Side-chain changes in a minibinder against an acyl carrier protein

Our starting design was a helical minibinder of 75 residues, sitting with its third and fourth helices against an acyl carrier protein from Desulfoluna. Every structure and outcome here was computed, and none was verified by measurement.

The target sequence: MTVLGKIQATLADILDVDAENIGTETYLFRDLDVESIDLLELAVSLSSEFNIDVNDDEVFLKTLRVYLSEPGDHITDTRAYLMEKYPYLTASRVDEILADQEGGPVLKVKDIADYVTWRSDAA

The starting binder: SLEDLLAWIRRVGATRPRSEGRAAFFDALFEWARTGDEETLRRARRLFDKIDGEDQEVRVLFVAVRRYVRRARRQ

Backbone model:
């Protein structure tokens, strides 16, 4: 089973929904309405299933909005800054996030899969 | 089983010196495992955030209780 497939199955179990309704572009907050306890369960499940150390702030983009709205900072290239802060995000995904952020929380299932792959390669 | 889970909660709670916050967290977790009460869950989550620095076993235990309560509701 692929990394994505395992994440889809884990989310389906946590949220008690059909895994076929969870795709790469599915928003965790906007589409699945996840709560903080669901995120804790997901983090623990990812750590055990993939044998990695999951950093909740990194994987769930918890401080992203702060980075994007810091007046007075010397951030002149927001795109480059986010790619450095979240090295598992592709340039295309960062561009998508910057265009999408006013619609609410931007975290998608594909981001979780990319995080897991990145952490597994770094281990 | 519920009895195994309650024993696990007690065992983990006993591995470190008790403080008021730590004791309150494990008491809430114990009550939540027994009752499934949503207000008790919210209390346990708030208390968990305050006992920052707990080891991974506390995180795993919290999740195990969450899974137990969720699955008990399906029945």
């Amino acid at each position: 089973m692929t990394v994505l497939g395992k994440i889809q199955a884990t989310l389906a179990d946590i949220l008690d929904v059909d895994a076929e309704n969870i795709g790469t572009e599915t928003y965790l907050f906007r589409d699945l309405d996840v709560e903080s306890i669901d995120l804790l369960e997901l983090a623990v499940s990812l750590s055990s299933e993939f044998n990695i150390d999951v950093n909740d702030d990194e994987v769930f983009l918890k401080t992203l909005r702060v980075y994007l709205s810091e007046p007075g900072d010397h951030i002149t290239d927001t795109r480059a800054y986010l790619m450095e802060k979240y090295p598992y995000l592709t340039a295309s995904r960062v561009d998508e996030i910057l265009a999408d952020q006013e619609g609410g929380p931007v975290l998608k299932v594909k981001d979780i899969a990319d995080y897991v792959t990145w952490r597994s390669d770094a281990a | 089983s519920l009895e195994d889970l309650l024993a696990w909660i007690r065992r983990v709670g006993a591995t470190r010196p008790r403080s008021e916050g730590r004791a309150a967290f494990f008491d809430a977790l114990f009550e939540w495992a027994r009752t499934g009460d949503e207000e008790t869950l919210r209390r346990a989550r708030r208390l968990f955030d305050k006992i920052d620095g707990e080891d991974q076993e506390v995180r795993v235990l919290f999740v195990a209780v969450r899974r137990y309560v969720r699955r008990a509701r399906r029945q």

At the center of the site were the target's hydrophobic I37, L40 and V44. The binder covered them with L41, R45 and F48 from helix 3, and R59, F62, V63 and R66 from helix 4. Around this patch lay the target's acidic D13, D16, D38, E41 and D56, which formed salt bridges with a row of binder arginines: R59, R66, R67, R70, R71 and R74. Each step began from the best design so far, which I'll call the baseline.

1. In models of the complex, R70H+R71A bound less favorably than the baseline. Both helix 4 arginines had paired with target D13, and R70 had also reached that residue's backbone and target I14 and E41. Neither replacement kept a steady contact, and binder R74 lost its hydrogen bond to the D13 backbone. Short, largely neutral side chains presumably could not serve this acidic edge.

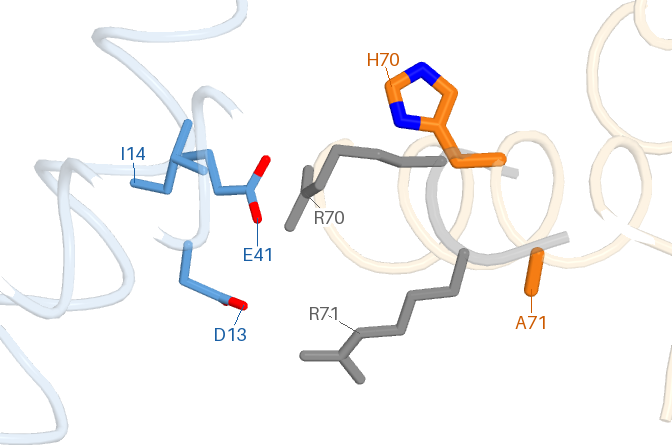
R70H+R71A beside target D13, I14 and E41, with old side chains in gray, new ones in orange and target residues in blue. Dashes in these pictures mark polar contacts in a single prediction; only those that persist from model to model count as bonds in the text.

2. The prediction for R45I+V63L suggested far poorer binding. Binder R45 had rested against target L40, and V63 against target L40, E41 and V44. The variant could not be placed reliably, so there were no new contacts to read. Leucine may have been too bulky for the valine's spot, but either change could have been responsible.

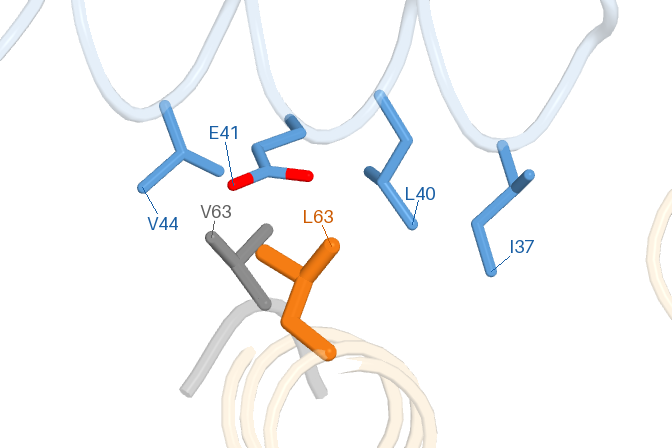
V63L with target I37, L40, E41 and V44.

3. For R67Y+R70L, the computed binding was much weaker. Binder R67 had made a salt bridge to target E41 and a hydrogen bond to target S45, while R70 had linked target D13 and E41. No dependable arrangement of the complex emerged afterward. The likely cost was taking positive charge away from a surface lined with carboxylates.

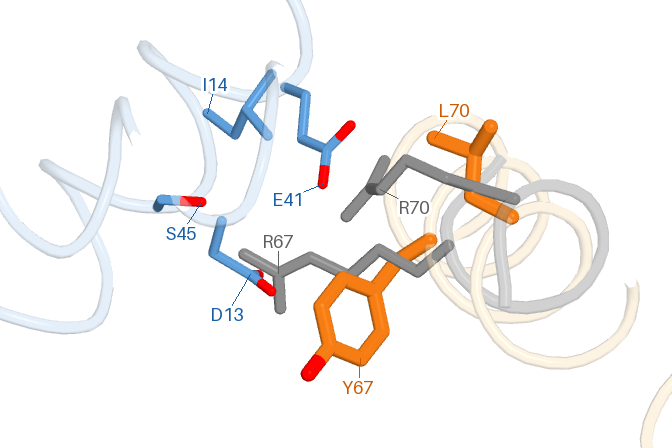
R67Y+R70L laid onto the earlier design's pose, with target D13, I14, E41 and S45.

4. Against the baseline, R45L+V58I raised the predicted affinity. On helix 3, binder position 45 traded arginine's contact with target L40 for leucine's with target I37, a natural pairing of nonpolar side chains. Position 58, on helix 4, had no lasting contact before or after. That made leucine the easier explanation, though the changes were not separated. Both were carried forward as the new baseline.

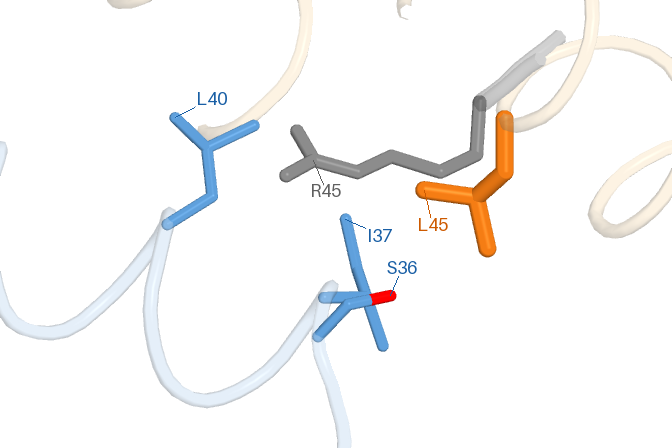
R45L with target S36, I37 and L40.

5. Modelled binding after R66H was about the same. The helix 4 arginine had leaned on target I37 and formed salt bridges with target D38 and E41. Histidine kept the I37 contact, lay against E41 and hydrogen-bonded to it, while binder R67 also settled against E41. These contacts may have offset the lost salt bridges. The baseline kept R66.

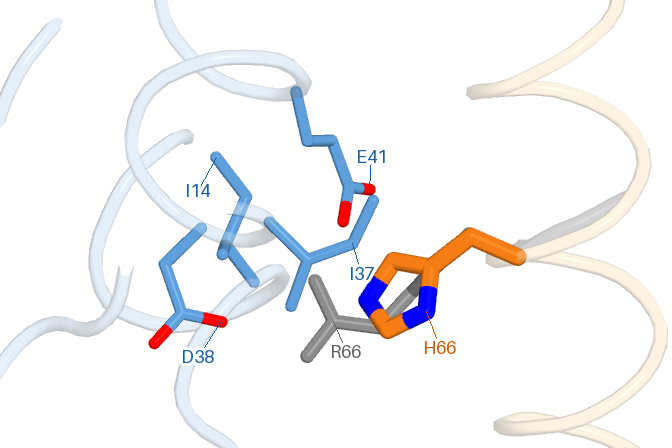
R66H among target I14, I37, D38 and E41.

6. Next came L45R+R46E, and the predicted verdict was an impaired binder. The restored arginine touched target S36, whereas leucine had covered target I37. Its helix 3 neighbor at position 46 held no stable contact in either form. This fitted a preference for leucine over arginine at 45, although adding negative charge near an acidic target could also have hurt.

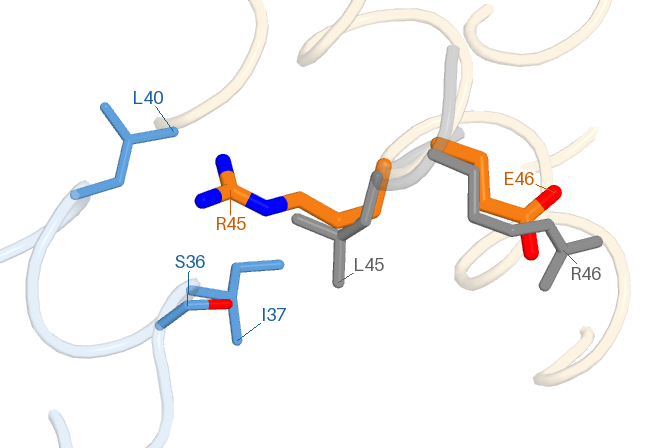
L45R+R46E with target S36, I37 and L40.

7. When the complex was modelled, V63K+R67L bound far less favorably than the baseline. A charged lysine replaced the valine nestled against target L40, E41 and V44, and a nonpolar leucine replaced the arginine that held target E41 and S45. The variant's placement was uncertain, but each change plausibly set the opposite kind of chemistry against its part of the target.

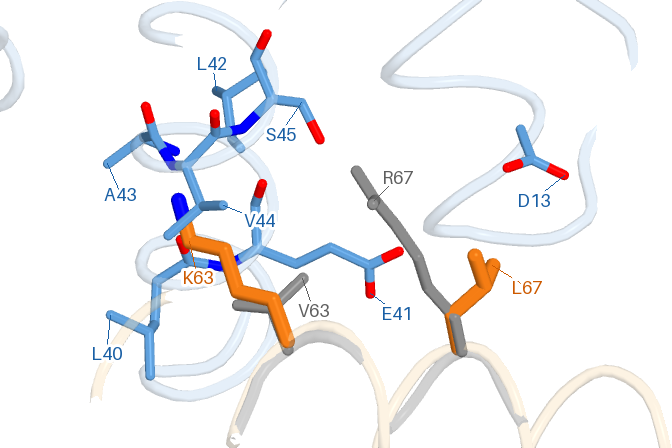
V63K+R67L laid onto the earlier design's pose, with target D13, L40, E41, V44 and S45 among the residues drawn.

8. The calculation for F62N suggested far poorer binding. This helix 4 phenylalanine had spanned target I37 and L40, and with asparagine there the binder found no convincing position. As a lone change, it pointed directly to the ring's importance: a small polar amide probably could not cover those hydrophobic side chains.

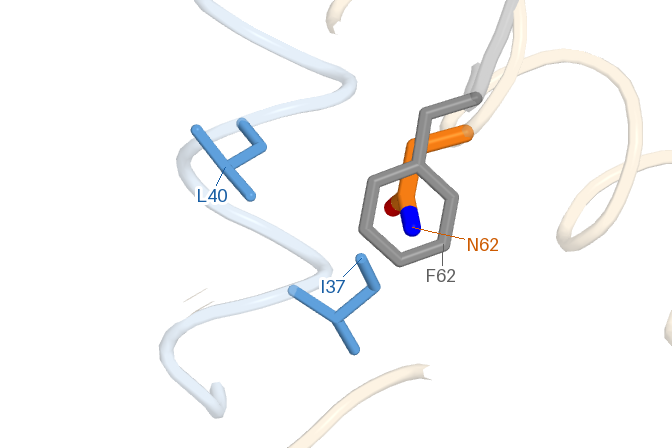
F62N facing target I37 and L40.

9. Computed binding for R59N+R70Y was much weaker. Binder R59 had lain along target L40 and paired with target D56, while R70 had engaged target D13 and E41 farther along the site. The variant gave no trustworthy contacts to compare. Losing a charged anchor near each end of the interface may have left helix 4 poorly held.

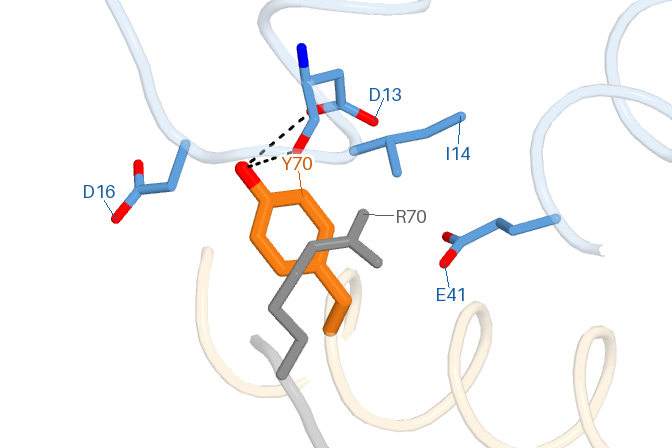
R70Y with target D13, I14, D16 and E41.

10. Relative to the baseline, E54K raised the expected affinity. This binder loop position made no persistent contact as either glutamate or lysine, so contacts did not explain the gain. One possibility was longer-range attraction, since the change made the binder more positive and the target was rich in acids. K54 joined L45 and I58 in the baseline.

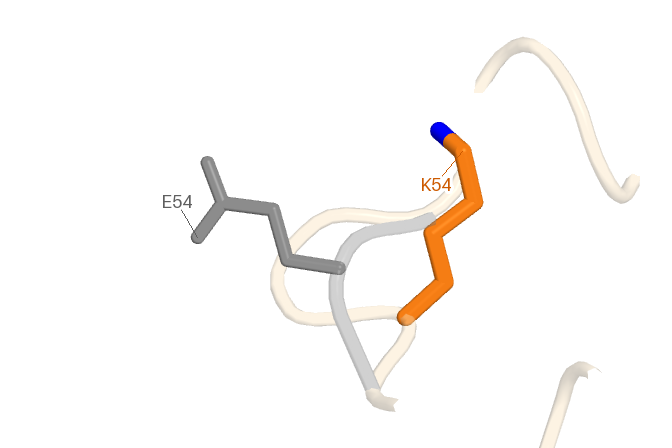
E54K, with the old binder laid onto the new pose and no target residue near enough to draw.

11. Predicted binding after R59Y was far weaker. Tyrosine gave up the arginine's contact with target L40 and its salt bridge to target D56, and only grazed target V44. The binder shifted, and its distant R74 lost a salt bridge to target D13. Arginine seemed to do two jobs here, its stem covering a leucine and its charged tip helping to position the helix.

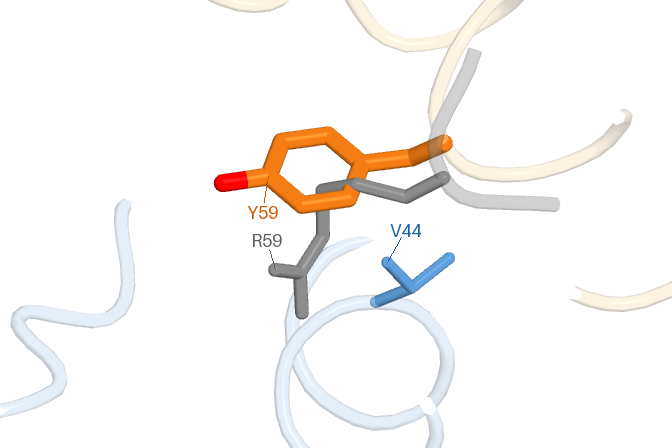
R59Y near target V44, with the old binder laid onto the new pose.

12. For R59H+F62R, the computed verdict was a severely impaired binder. Both original residues had touched target L40, with R59 also reaching target D56 and F62 target I37. Where the variant sat remained unresolved. Histidine was probably a poor substitute in the salt bridge, and arginine at 62 would have faced nonpolar surface, an awkward place for charge even on an acidic target.

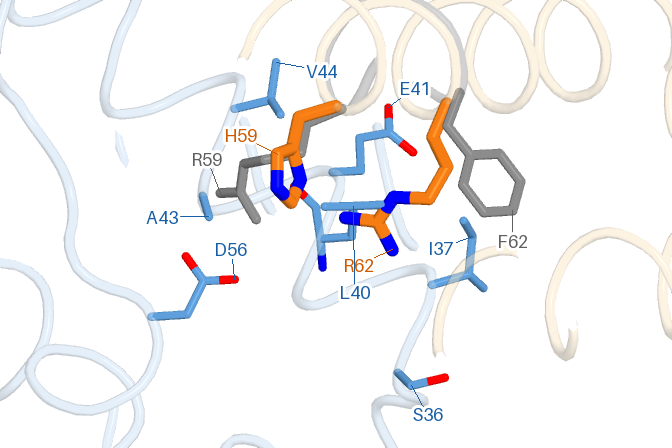
R59H+F62R laid onto the earlier design's pose, with target residues including I37, L40, E41 and D56.

13. In the modelled complex, L45M+F62L bound much less favorably than the baseline. Methionine at binder position 45 still met target I37, but leucine at 62 kept only target L40 and let go of I37. Elsewhere, binder R66 gained packing against target D38, and R74 lost its packing against target D16. The smaller reach at 62 was a plausible cause, though methionine could have contributed.

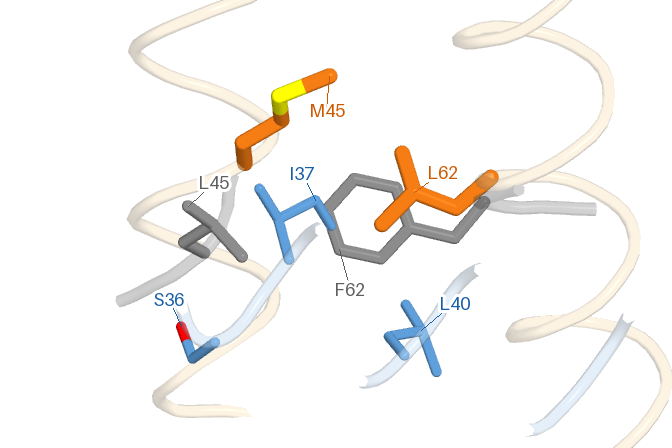
L45M+F62L with target S36, I37 and L40.

14. The prediction for Q56R+F62E pointed to far poorer binding. Binder Q56, on helix 4, had only brushed target S47, whereas F62 had covered target I37 and L40. No reliable complex was found for the variant. Burying a carboxylate against hydrophobic residues is costly, which would agree with the asparagine result, but the share due to Q56R was unknown.

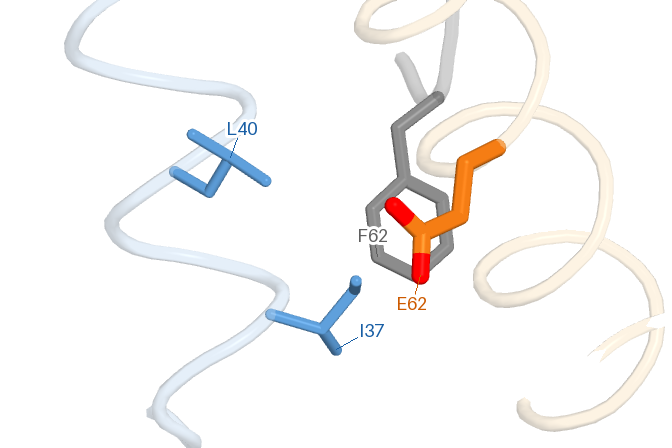
F62E opposite target I37 and L40.

15. With R59K+R66P, binding was computed to be much weaker. These arginines had bridged to target D56, D38 and E41 while touching target L40 and I37, and their replacements could not be located with confidence. Lysine preserved the charge, while proline lacks a backbone amide hydrogen and may have disrupted helix 4. Whether lysine alone would serve at 59 stayed open.

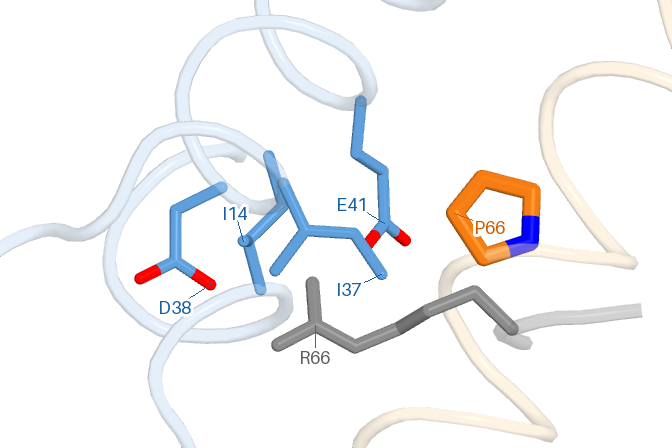
R66P with target I14, I37, D38 and E41.

16. Compared with the baseline, F48Y sharply lowered the predicted affinity. The helix 3 ring still rested on target L40, and binder R67 even gained packing against target E41, so the contacts did not account for the loss. Perhaps the added hydroxyl was crowded, or buried without a hydrogen-bonding partner.

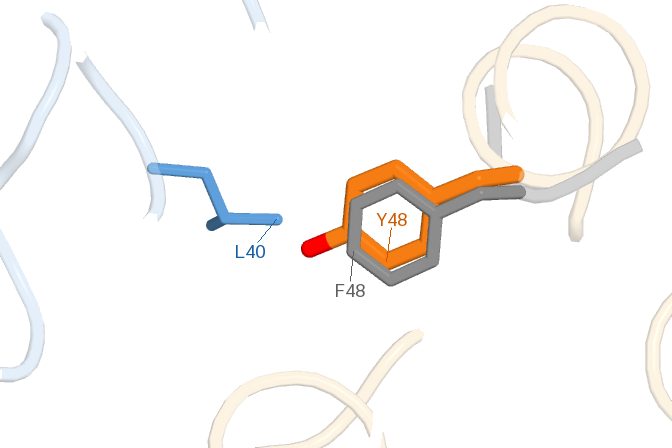
F48Y next to target L40.

17. Binding after V63H+R66Y was predicted to be far weaker. Histidine kept only target V44 of the valine's partners and hydrogen-bonded to target D56. Tyrosine left target I37 and D38 for L40, E41 and V44, with a hydrogen bond to E41. The binder had moved: its F48 and R59 came off target L40, and R59 lost target D56. The new contacts apparently did not repay those losses.

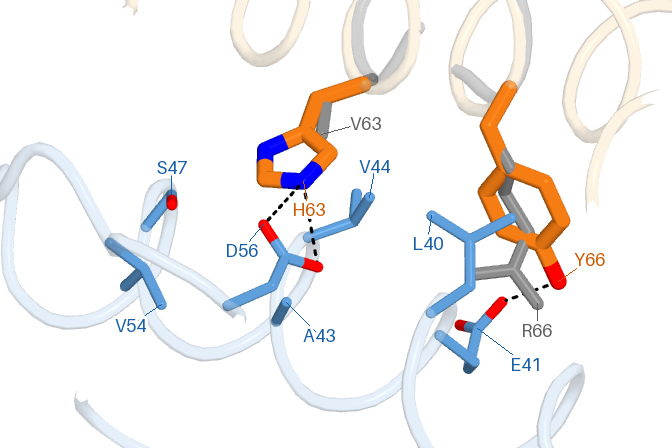
V63H+R66Y, with the old binder laid onto the new pose and target residues including L40, E41, V44 and D56.

The best design was the one reached in step 10, carrying R45L+E54K+V58I. It was predicted to bind far better than the starting design, and its interface was modelled with confidence.

Its sequence: SLEDLLAWIRRVGATRPRSEGRAAFFDALFEWARTGDEETLRRALRLFDKIDGKDQEIRVLFVAVRRYVRRARRQ

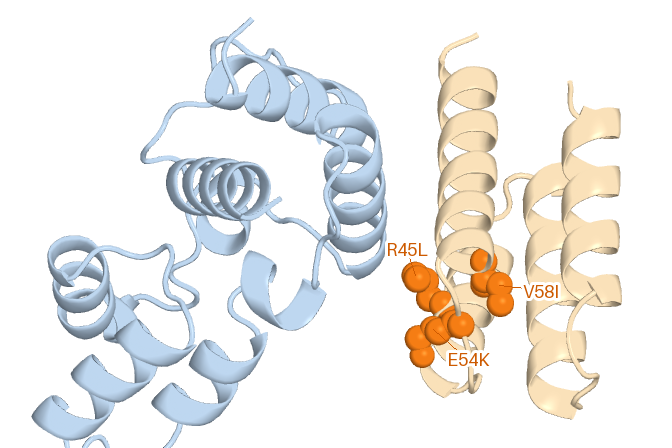
The whole final complex, with the target in pale blue, the binder in pale orange and the side chains of R45L+E54K+V58I as orange spheres.

So what did this target want from a binder? At the center, the predictions favored closely fitted nonpolar side chains: binder F62 across target I37 and L40, F48 on target L40, V63 against target L40 and V44, and L45 on target I37. Single changes supported the two phenylalanines, while the evidence at 45 and 63 came only from pairs.

Around that center, they favored long, positive side chains: binder R59 for target D56, R67 for target E41 and S45, and R70 for target D13 and E41, though only R59 was changed alone. Binder R74 held target D13 and D16 but was never varied. Position 66 accepted histidine about as well as arginine, and lysine was preferred to glutamate at loop position 54.

The predictions argued against polar or smaller residues at binder position 62, even an added hydroxyl at 48, and tyrosine at 59. More tentatively, they disfavored larger residues at 63, proline within helix 4, and stripping the arginines from the target's acidic edge.